The target is a putative sigma factor from Clostridium: MISQGKLIEGMLNDYIDLENSIKNLELDIEELENYYVGISSISMGEKSSHTYKINRPTENEVLSKEEKITRLRELKRSNEIRKERIDNALNVLSDNERDVIYFKYLKYRNKSWCFVAKQMDLSEAWVRRLRDKAIDKMIPIVYPGKNELSRKIISL

The starting antibody Fv, with heavy (HC) and light (LC) chains each numbered sequentially, is: VH: EVQLVQSGAEVKKPGESLKISCKGSGYTFTKGLLGWVRQMPGKGLEWMGLIYFYRLSTEYSPSFQGQVTISADKSITTAYLQWSSLKASDTAMYYCARNSIKTPELLASWGQGTLVTVSS VL: DIVMTQTPLSSPVTLGQPASISCRSSQSLVDYTGDTMLSWLQQRPGQPPRLLIYEVSNRASGVPDRFSGSGAGTDFTLKISRVEAEDVGVYYCMQDYDDPYTFGGGTKVEIK

Co-folded model of the target and the binder:
Amino acid sequence: MISQGKLIEGMLNDYIDLENSIKNLELDIEELENYYVGISSISMGEKSSHTYKINRPTENEVLSKEEKITRLRELKRSNEIRKERIDNALNVLSDNERDVIYFKYLKYRNKSWCFVAKQMDLSEAWVRRLRDKAIDKMIPIVYPGKNELSRKIISL
Amino acid sequence: EVQLVQSGAEVKKPGESLKISCKGSGYTFTKGLLGWVRQMPGKGLEWMGLIYFYRLSTEYSPSFQGQVTISADKSITTAYLQWSSLKASDTAMYYCARNSIKTPELLASWGQGTLVTVSS
Amino acid sequence: DIVMTQTPLSSPVTLGQPASISCRSSQSLVDYTGDTMLSWLQQRPGQPPRLLIYEVSNRASGVPDRFSGSGAGTDFTLKISRVEAEDVGVYYCMQDYDDPYTFGGGTKVEIK
């Protein structure tokens, strides 16, 4: 069984990818919105040359477009929630705890303990200890089902 | 091999200010952190707080927040514990201690202590 | 705050005999990696404290092997296999798992 602390380590290692995924989903949404405008222009051109029926721009493409956009927004929001939970957890850390997480995981992907120790003028043993303490503090924030404040609000 | 040498004993009156020092020797003194521990006469040990040399950031035990100031001067490898207005209840032995450079252990090396006596 | 409770308060021991000191924490001292943030300090009369044991059972540099630590979770023990005259003093357990760091009340070891 993988502990919640180990899961947070994994999430921190992938934090840059999570940020980029959110940005890329926003770009995917924008591209799809612009694509429909172009398809509508093509459909208008065909309509003027060929058909006598009352024509609407591609209702099936509109429904498919709207369904795709909705799914992309849901995925983007899911990733945003995950990122926001990590960001909230980083806010409860001391300055030195946050710095260890930043140099180890967030600025560059998974730097060595030697690198982190040099950045902070600390021993490797102590930066590792700070990372461990930071992640212990992050657990109840990232996994709020056991958070006393959240439990209290839910019970109202 | 780091040694911590503290300033000498102090006899003070209530209301006076005081700044005691803990001077480290050795190349690694400015790597890591240094903590302060109080021992009242005939009593046990109490954690006061610490300073990280990295950004000179301090962390205080809640009982000592606002009661003392912890600081350091990296250029002379010295940490300080300071009161703006001493009370008789501040009479105690004060120790500095630092983390290990090889293990994750806090309080691996200790100063000799500074006895502070506050009496009218 | 994590409360550290030591027993006994005083341990008079015949020279050459074992001594055993208990420490209980009010909550677990184990981090998510499985490391336990419990140390033992020795304070000889008139001297500053000295680190004996860190992370439950690891002897600090220069500590004789007659000192051993054990325990798990919330219950910890320091043992001195054969007490010597130089072992007289007060022994403290300490946790550095959570802020503020806290000490046990101390156990005085004496030769009877």

Every structure and binding outcome here is computed rather than measured.

Could HC P104S weaken the interaction with the target? Unlikely; it is predicted to strengthen it, and the variant becomes the parent sequence for the next step. In CDR-H3, serine keeps proline's packing and backbone hydrogen bond with target Arg129. It stops packing on target Ala125, as HC Tyr52 does on target Trp126, so the contacts do not explain the gain.

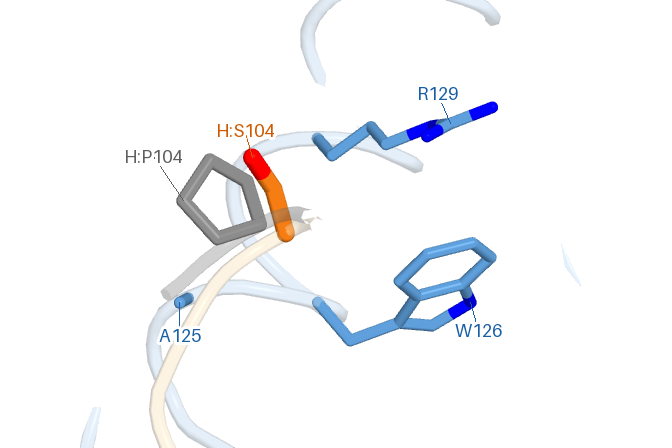
HC P104S, with the old side chain gray, the new one orange, and target Ala125, Trp126 and Arg129 blue. Here and below, any dashes link polar atoms that lie close in one sampled model; the text goes by what most predictions agree on, which may be fewer bonds.

Does LC D96E enhance binding? Yes, predicted binding improves, and the substitution is kept. This CDR-L3 residue retains its salt bridge and packing with target Arg129 but gives up a backbone hydrogen bond to it. Glutamate's extra methylene may let the charges meet more comfortably.

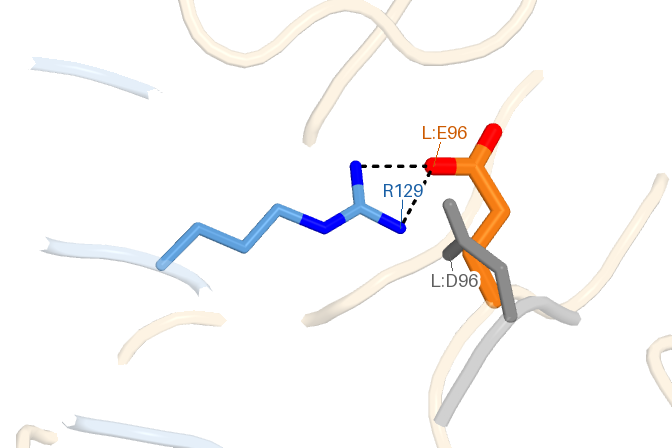
LC D96E beside target Arg129.

Do HC S104D and HC L106F undermine what the parent sequence does well? Yes, modelled binding falls, and both are dropped. In CDR-H3, phenylalanine rests against target Trp126 as leucine does, but aspartate only grazes target Arg129, losing serine's hydrogen bond and packing. That loss may matter, though neither substitution is tested alone.

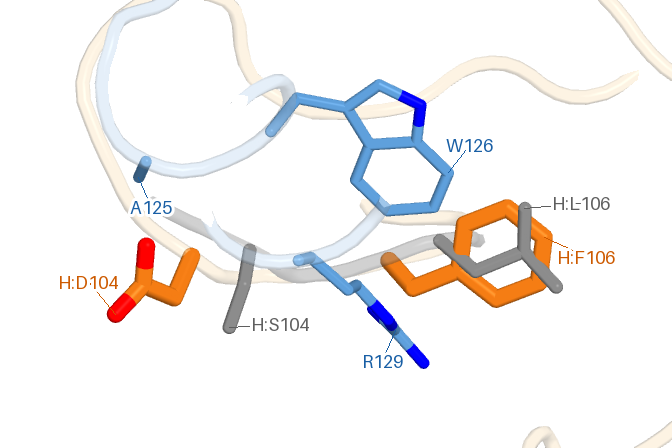
HC S104D and L106F with target Ala125, Trp126 and Arg129.

Is HC T103Q a gain, a loss or neutral for binding? It is a predicted loss, so threonine stays. Both residues only brush target Ser123 and Ala125 from CDR-H3, and glutamine loses a faint contact with target Trp126. Such small differences offer no clear explanation.

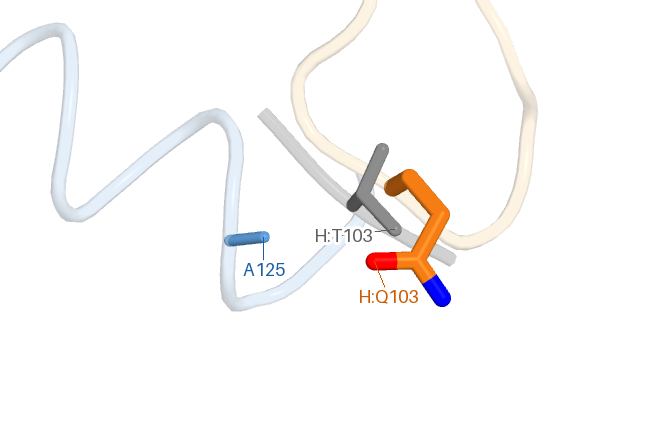
HC T103Q near target Ala125.

Would I regret ordering HC S57T with HC N99D? Probably; computed binding gets worse, and neither is kept. Threonine preserves the CDR-H2 hydrogen bond to target Asn96. In CDR-H3, HC Asn99 lies against target Trp126, whereas aspartate finds no stable contact. A charge may be unwelcome beside that ring, but the two effects cannot be separated.

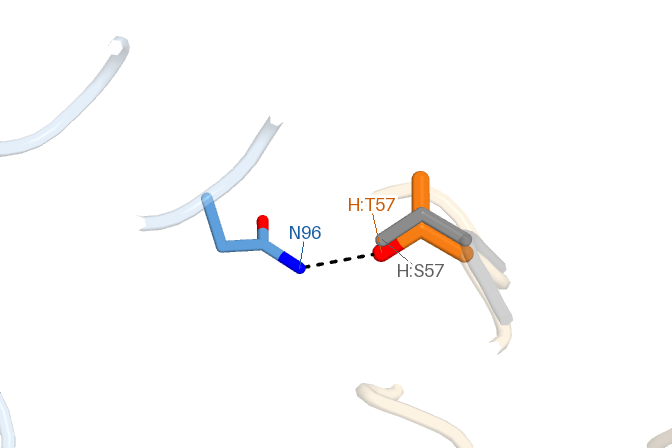
HC S57T beside target Asn96.

With HC R55Y, would the binder hold the target more firmly? No, it is expected to hold far less firmly, so arginine remains. HC Arg55 in CDR-H2 forms a salt bridge with target Asp99, which neutral tyrosine cannot replace. That is a plausible cause, although the variant cannot be placed reliably enough to read its contacts.

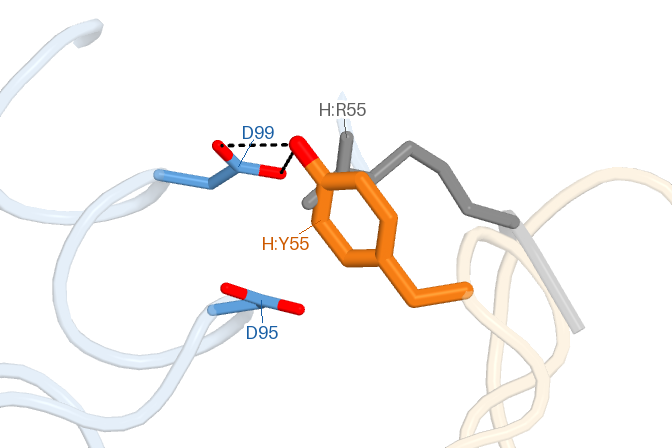
HC R55Y with target Asp95 and Asp99.

Could LC Y101L weaken the interaction? Yes, the prediction is weaker binding, and the parent sequence stands. The CDR-L3 tyrosine hydrogen-bonds to target Lys133, while leucine makes no lasting contact, presumably because it is shorter and has no polar group. HC Ser104 also stops packing against target Arg129.

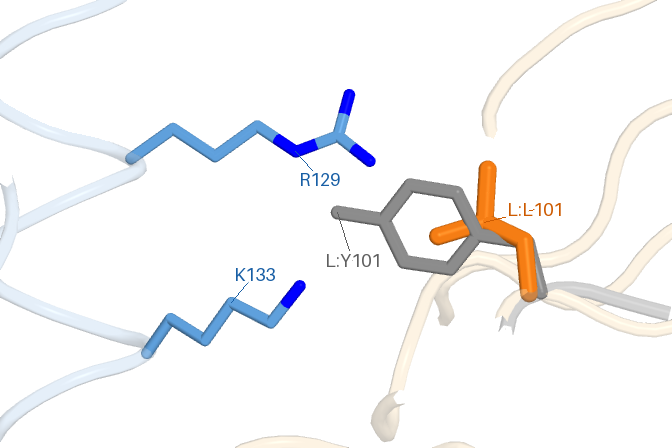
LC Y101L with target Arg129 and Lys133.

Does LC Y32L enhance binding? No, it greatly reduces predicted binding and is discarded. From CDR-L1, tyrosine spreads across target Gly5, Glu9, Asp132, Ile135, Asp136 and Ile139. It hydrogen-bonds to target Glu9 and Arg131, and has a backbone hydrogen bond with Asp136. Leucine keeps only the packing on Asp136 and Ile139, suggesting that this site needs a broad ring with a polar tip.

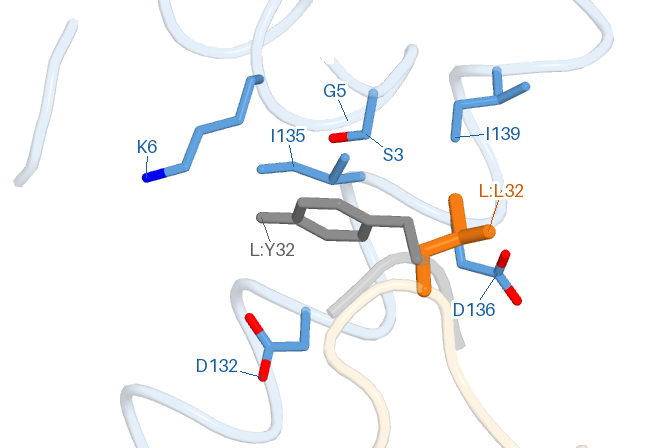
LC Y32L among target Gly5, Asp132, Ile135, Asp136 and Ile139.

Do LC D31T and LC M37L undermine the parent sequence? No, they build on its predicted binding, and both CDR-L1 substitutions are carried forward. Threonine packs against target Asp132, where aspartate puts one negative charge beside another. Leucine keeps methionine's contact with target Arg129 and adds target Lys133.

Nearby, LC Thr33 gains a hydrogen bond to target Asp132, LC Glu55 a salt bridge to target Arg129, and LC Glu96 a backbone hydrogen bond to target Lys133, though some packing on target Trp126 and Arg129 goes. Relief of repulsion is a reasonable explanation, but neither substitution can take the credit alone.

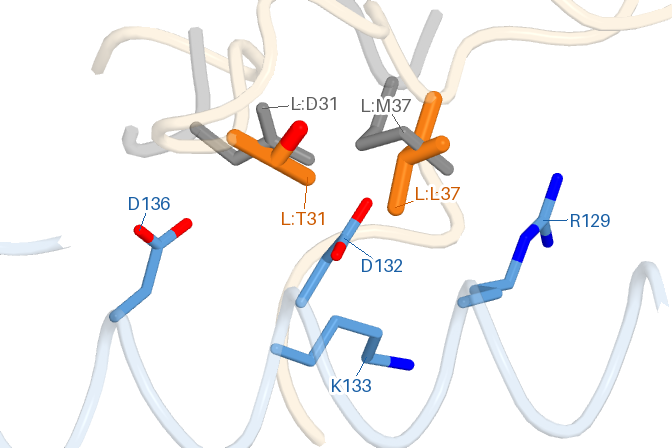
LC D31T and M37L with target Arg129, Asp132, Lys133 and Asp136.

Does LC T31F count as a gain, a loss or neutral? It is a computed loss, and threonine is retained. Phenylalanine extends the packing from target Asp132 to Lys133 and Asp136, but the hydrogen bonds just gained by LC Thr33 and LC Glu96 disappear. The bulky ring may crowd its neighbors.

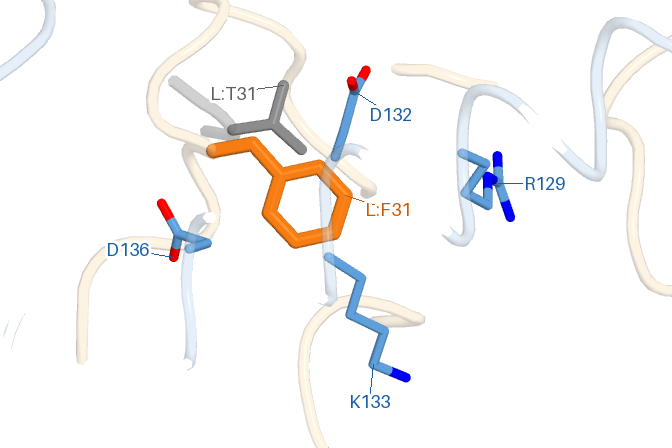
LC T31F with target Arg129, Asp132, Lys133 and Asp136.

Is HC Y52H with LC E96I an order I would regret? Probably; modelled binding worsens, so the pair is set aside. In CDR-H2, histidine gains a hydrogen bond to target Asn96 but loses tyrosine's packing on target Leu122 and hydrogen bond to target Trp126. Isoleucine forfeits glutamate's salt bridge to target Arg129 and backbone hydrogen bond to target Lys133. Either change could be responsible.

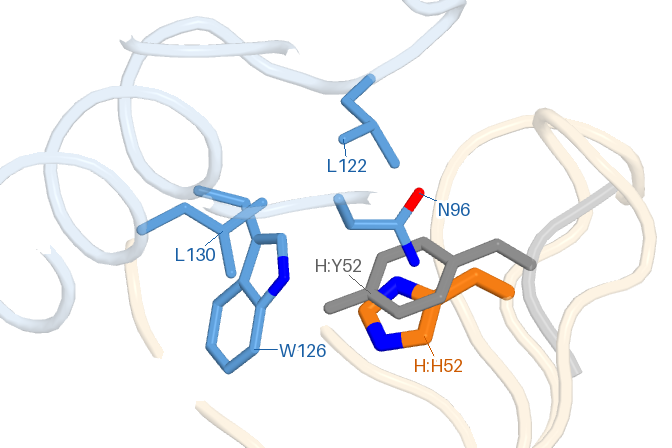
HC Y52H among target Asn96, Leu122, Trp126 and Leu130.

Would LC Y32V with LC Y101D give a firmer hold? No, the predicted hold is much weaker, and both tyrosines stay. Valine retains some packing and the backbone hydrogen bond with target Asp136, but loses the bonds to target Glu9 and Arg131. Aspartate, despite its complementary charge, scarcely reaches target Lys133, the hydrogen-bond partner of LC Tyr101. Both replacements may simply be too short.

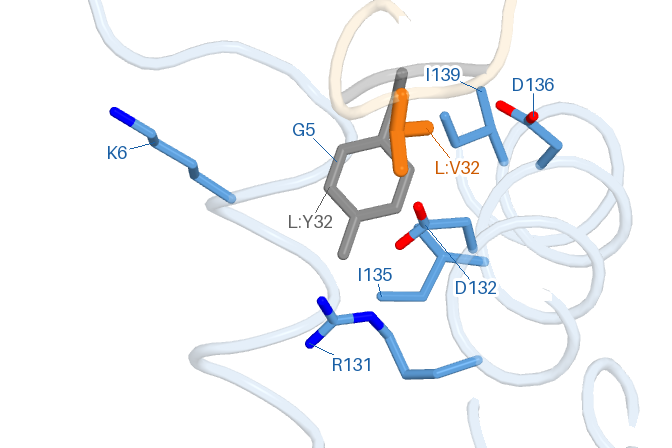
LC Y32V among target Gly5, Lys6, Arg131, Asp132, Ile135 and Asp136.

Could HC S104D with LC Y97R weaken the interaction? Yes, it is expected to, and neither is adopted. In this step aspartate keeps serine's backbone hydrogen bond and adds a salt bridge to target Arg129. In CDR-L3, arginine swaps tyrosine's hydrogen bond to target Asp136 for a salt bridge. Although LC Thr31 loses its packing on target Asp132, the contacts do not readily explain the decline.

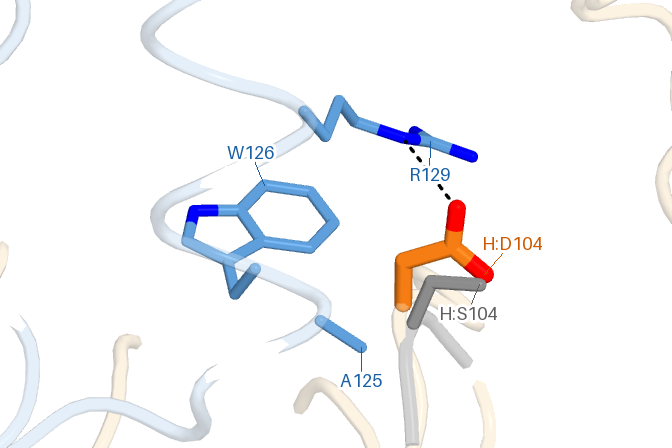
HC S104D with target Ala125, Trp126 and Arg129.

Does combining HC Y52N and LC Y32T enhance binding? No, predicted binding falls sharply, and both are rejected. The variant has no dependable modelled position on the target, so its contacts are unknown. In the parent sequence, HC Tyr52 hydrogen-bonds to target Trp126, and LC Tyr32 to target Glu9 and Arg131. The smaller polar side chains probably lack the reach and packing surface of those rings.

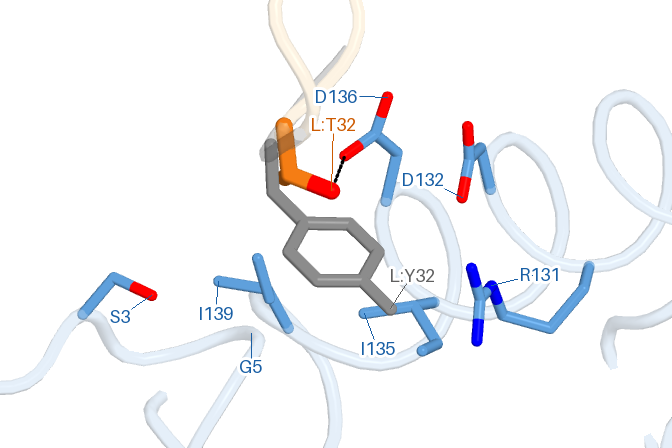
LC Y32T among target Gly5, Arg131, Asp132, Ile135 and Asp136.

Do LC T31F and LC T33S undermine the parent sequence? Yes, computed binding drops, and neither is kept. Phenylalanine again touches more of the target than threonine, while LC Leu37 again loses its packing on target Lys133. Serine, also in CDR-L1, keeps the hydrogen bond to target Asp132 but not the packing. Since LC T31F is unfavorable alone, serine's contribution is unclear.

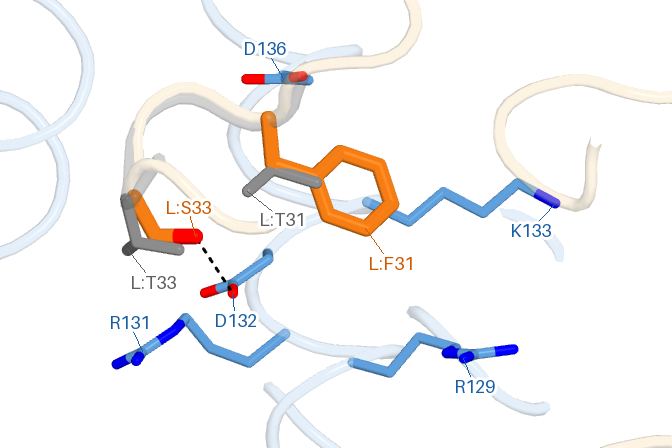
LC T31F and T33S with target Asp132, Lys133 and Asp136.

Is HC Y54F a gain, a loss or neutral? It is predicted to be neutral, so the parent sequence stands. In CDR-H2, phenylalanine lies against target Gln119 and Met120 as tyrosine does, and also meets target Phe103. The ring appears to do the work here, with little need for the hydroxyl.

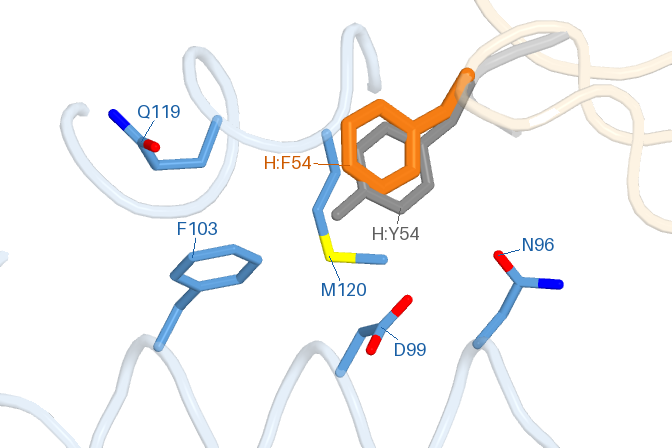
HC Y54F with target Phe103, Gln119 and Met120.

The best design overall carries HC P104S with LC D31T, M37L and D96E. Its interface is confidently modelled, and it is predicted to bind far better than the starting Fv: VH: EVQLVQSGAEVKKPGESLKISCKGSGYTFTKGLLGWVRQMPGKGLEWMGLIYFYRLSTEYSPSFQGQVTISADKSITTAYLQWSSLKASDTAMYYCARNSIKTSELLASWGQGTLVTVSS VL: DIVMTQTPLSSPVTLGQPASISCRSSQSLVTYTGDTLLSWLQQRPGQPPRLLIYEVSNRASGVPDRFSGSGAGTDFTLKISRVEAEDVGVYYCMQEYDDPYTFGGGTKVEIK

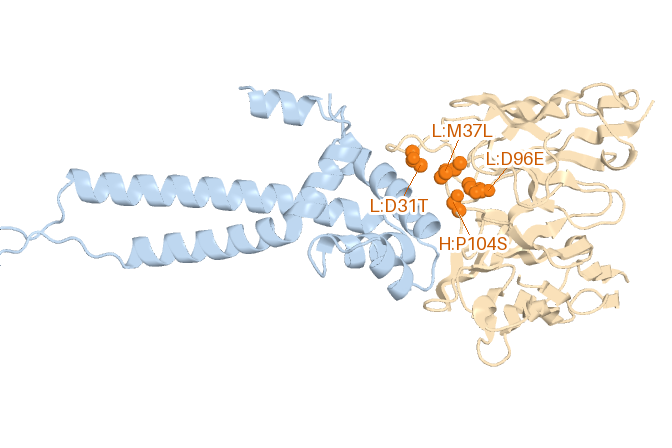
The final complex, with the target pale blue, the binder pale orange, and side chains that differ from the start as orange spheres.

Against this target, the predictions most strongly favor keeping LC Tyr32, with its broad packing and hydrogen bonds to target Glu9 and Arg131, and HC Arg55, a positive charge facing target Asp99. They also favor tyrosine at LC position 101 to reach target Lys133, glutamate at LC position 96 to pair with target Arg129, and the small polar HC Thr103 and Ser104. HC Tyr52 and LC Tyr97 look worth keeping, although each is changed only alongside another residue. LC Thr31 and Leu37 are favored as a pair beside target Arg129, Asp132 and Lys133, while HC position 54 accepts tyrosine or phenylalanine.

The predictions argue against shortening the hydrogen-bonding tyrosines, and against a bulky ring, or probably a negative charge, at LC position 31 next to target Asp132. Both variants with aspartate at HC position 104 also fare worse. Extra packing or a new salt bridge does not guarantee better predicted binding, so weigh each addition against what its neighbors lose.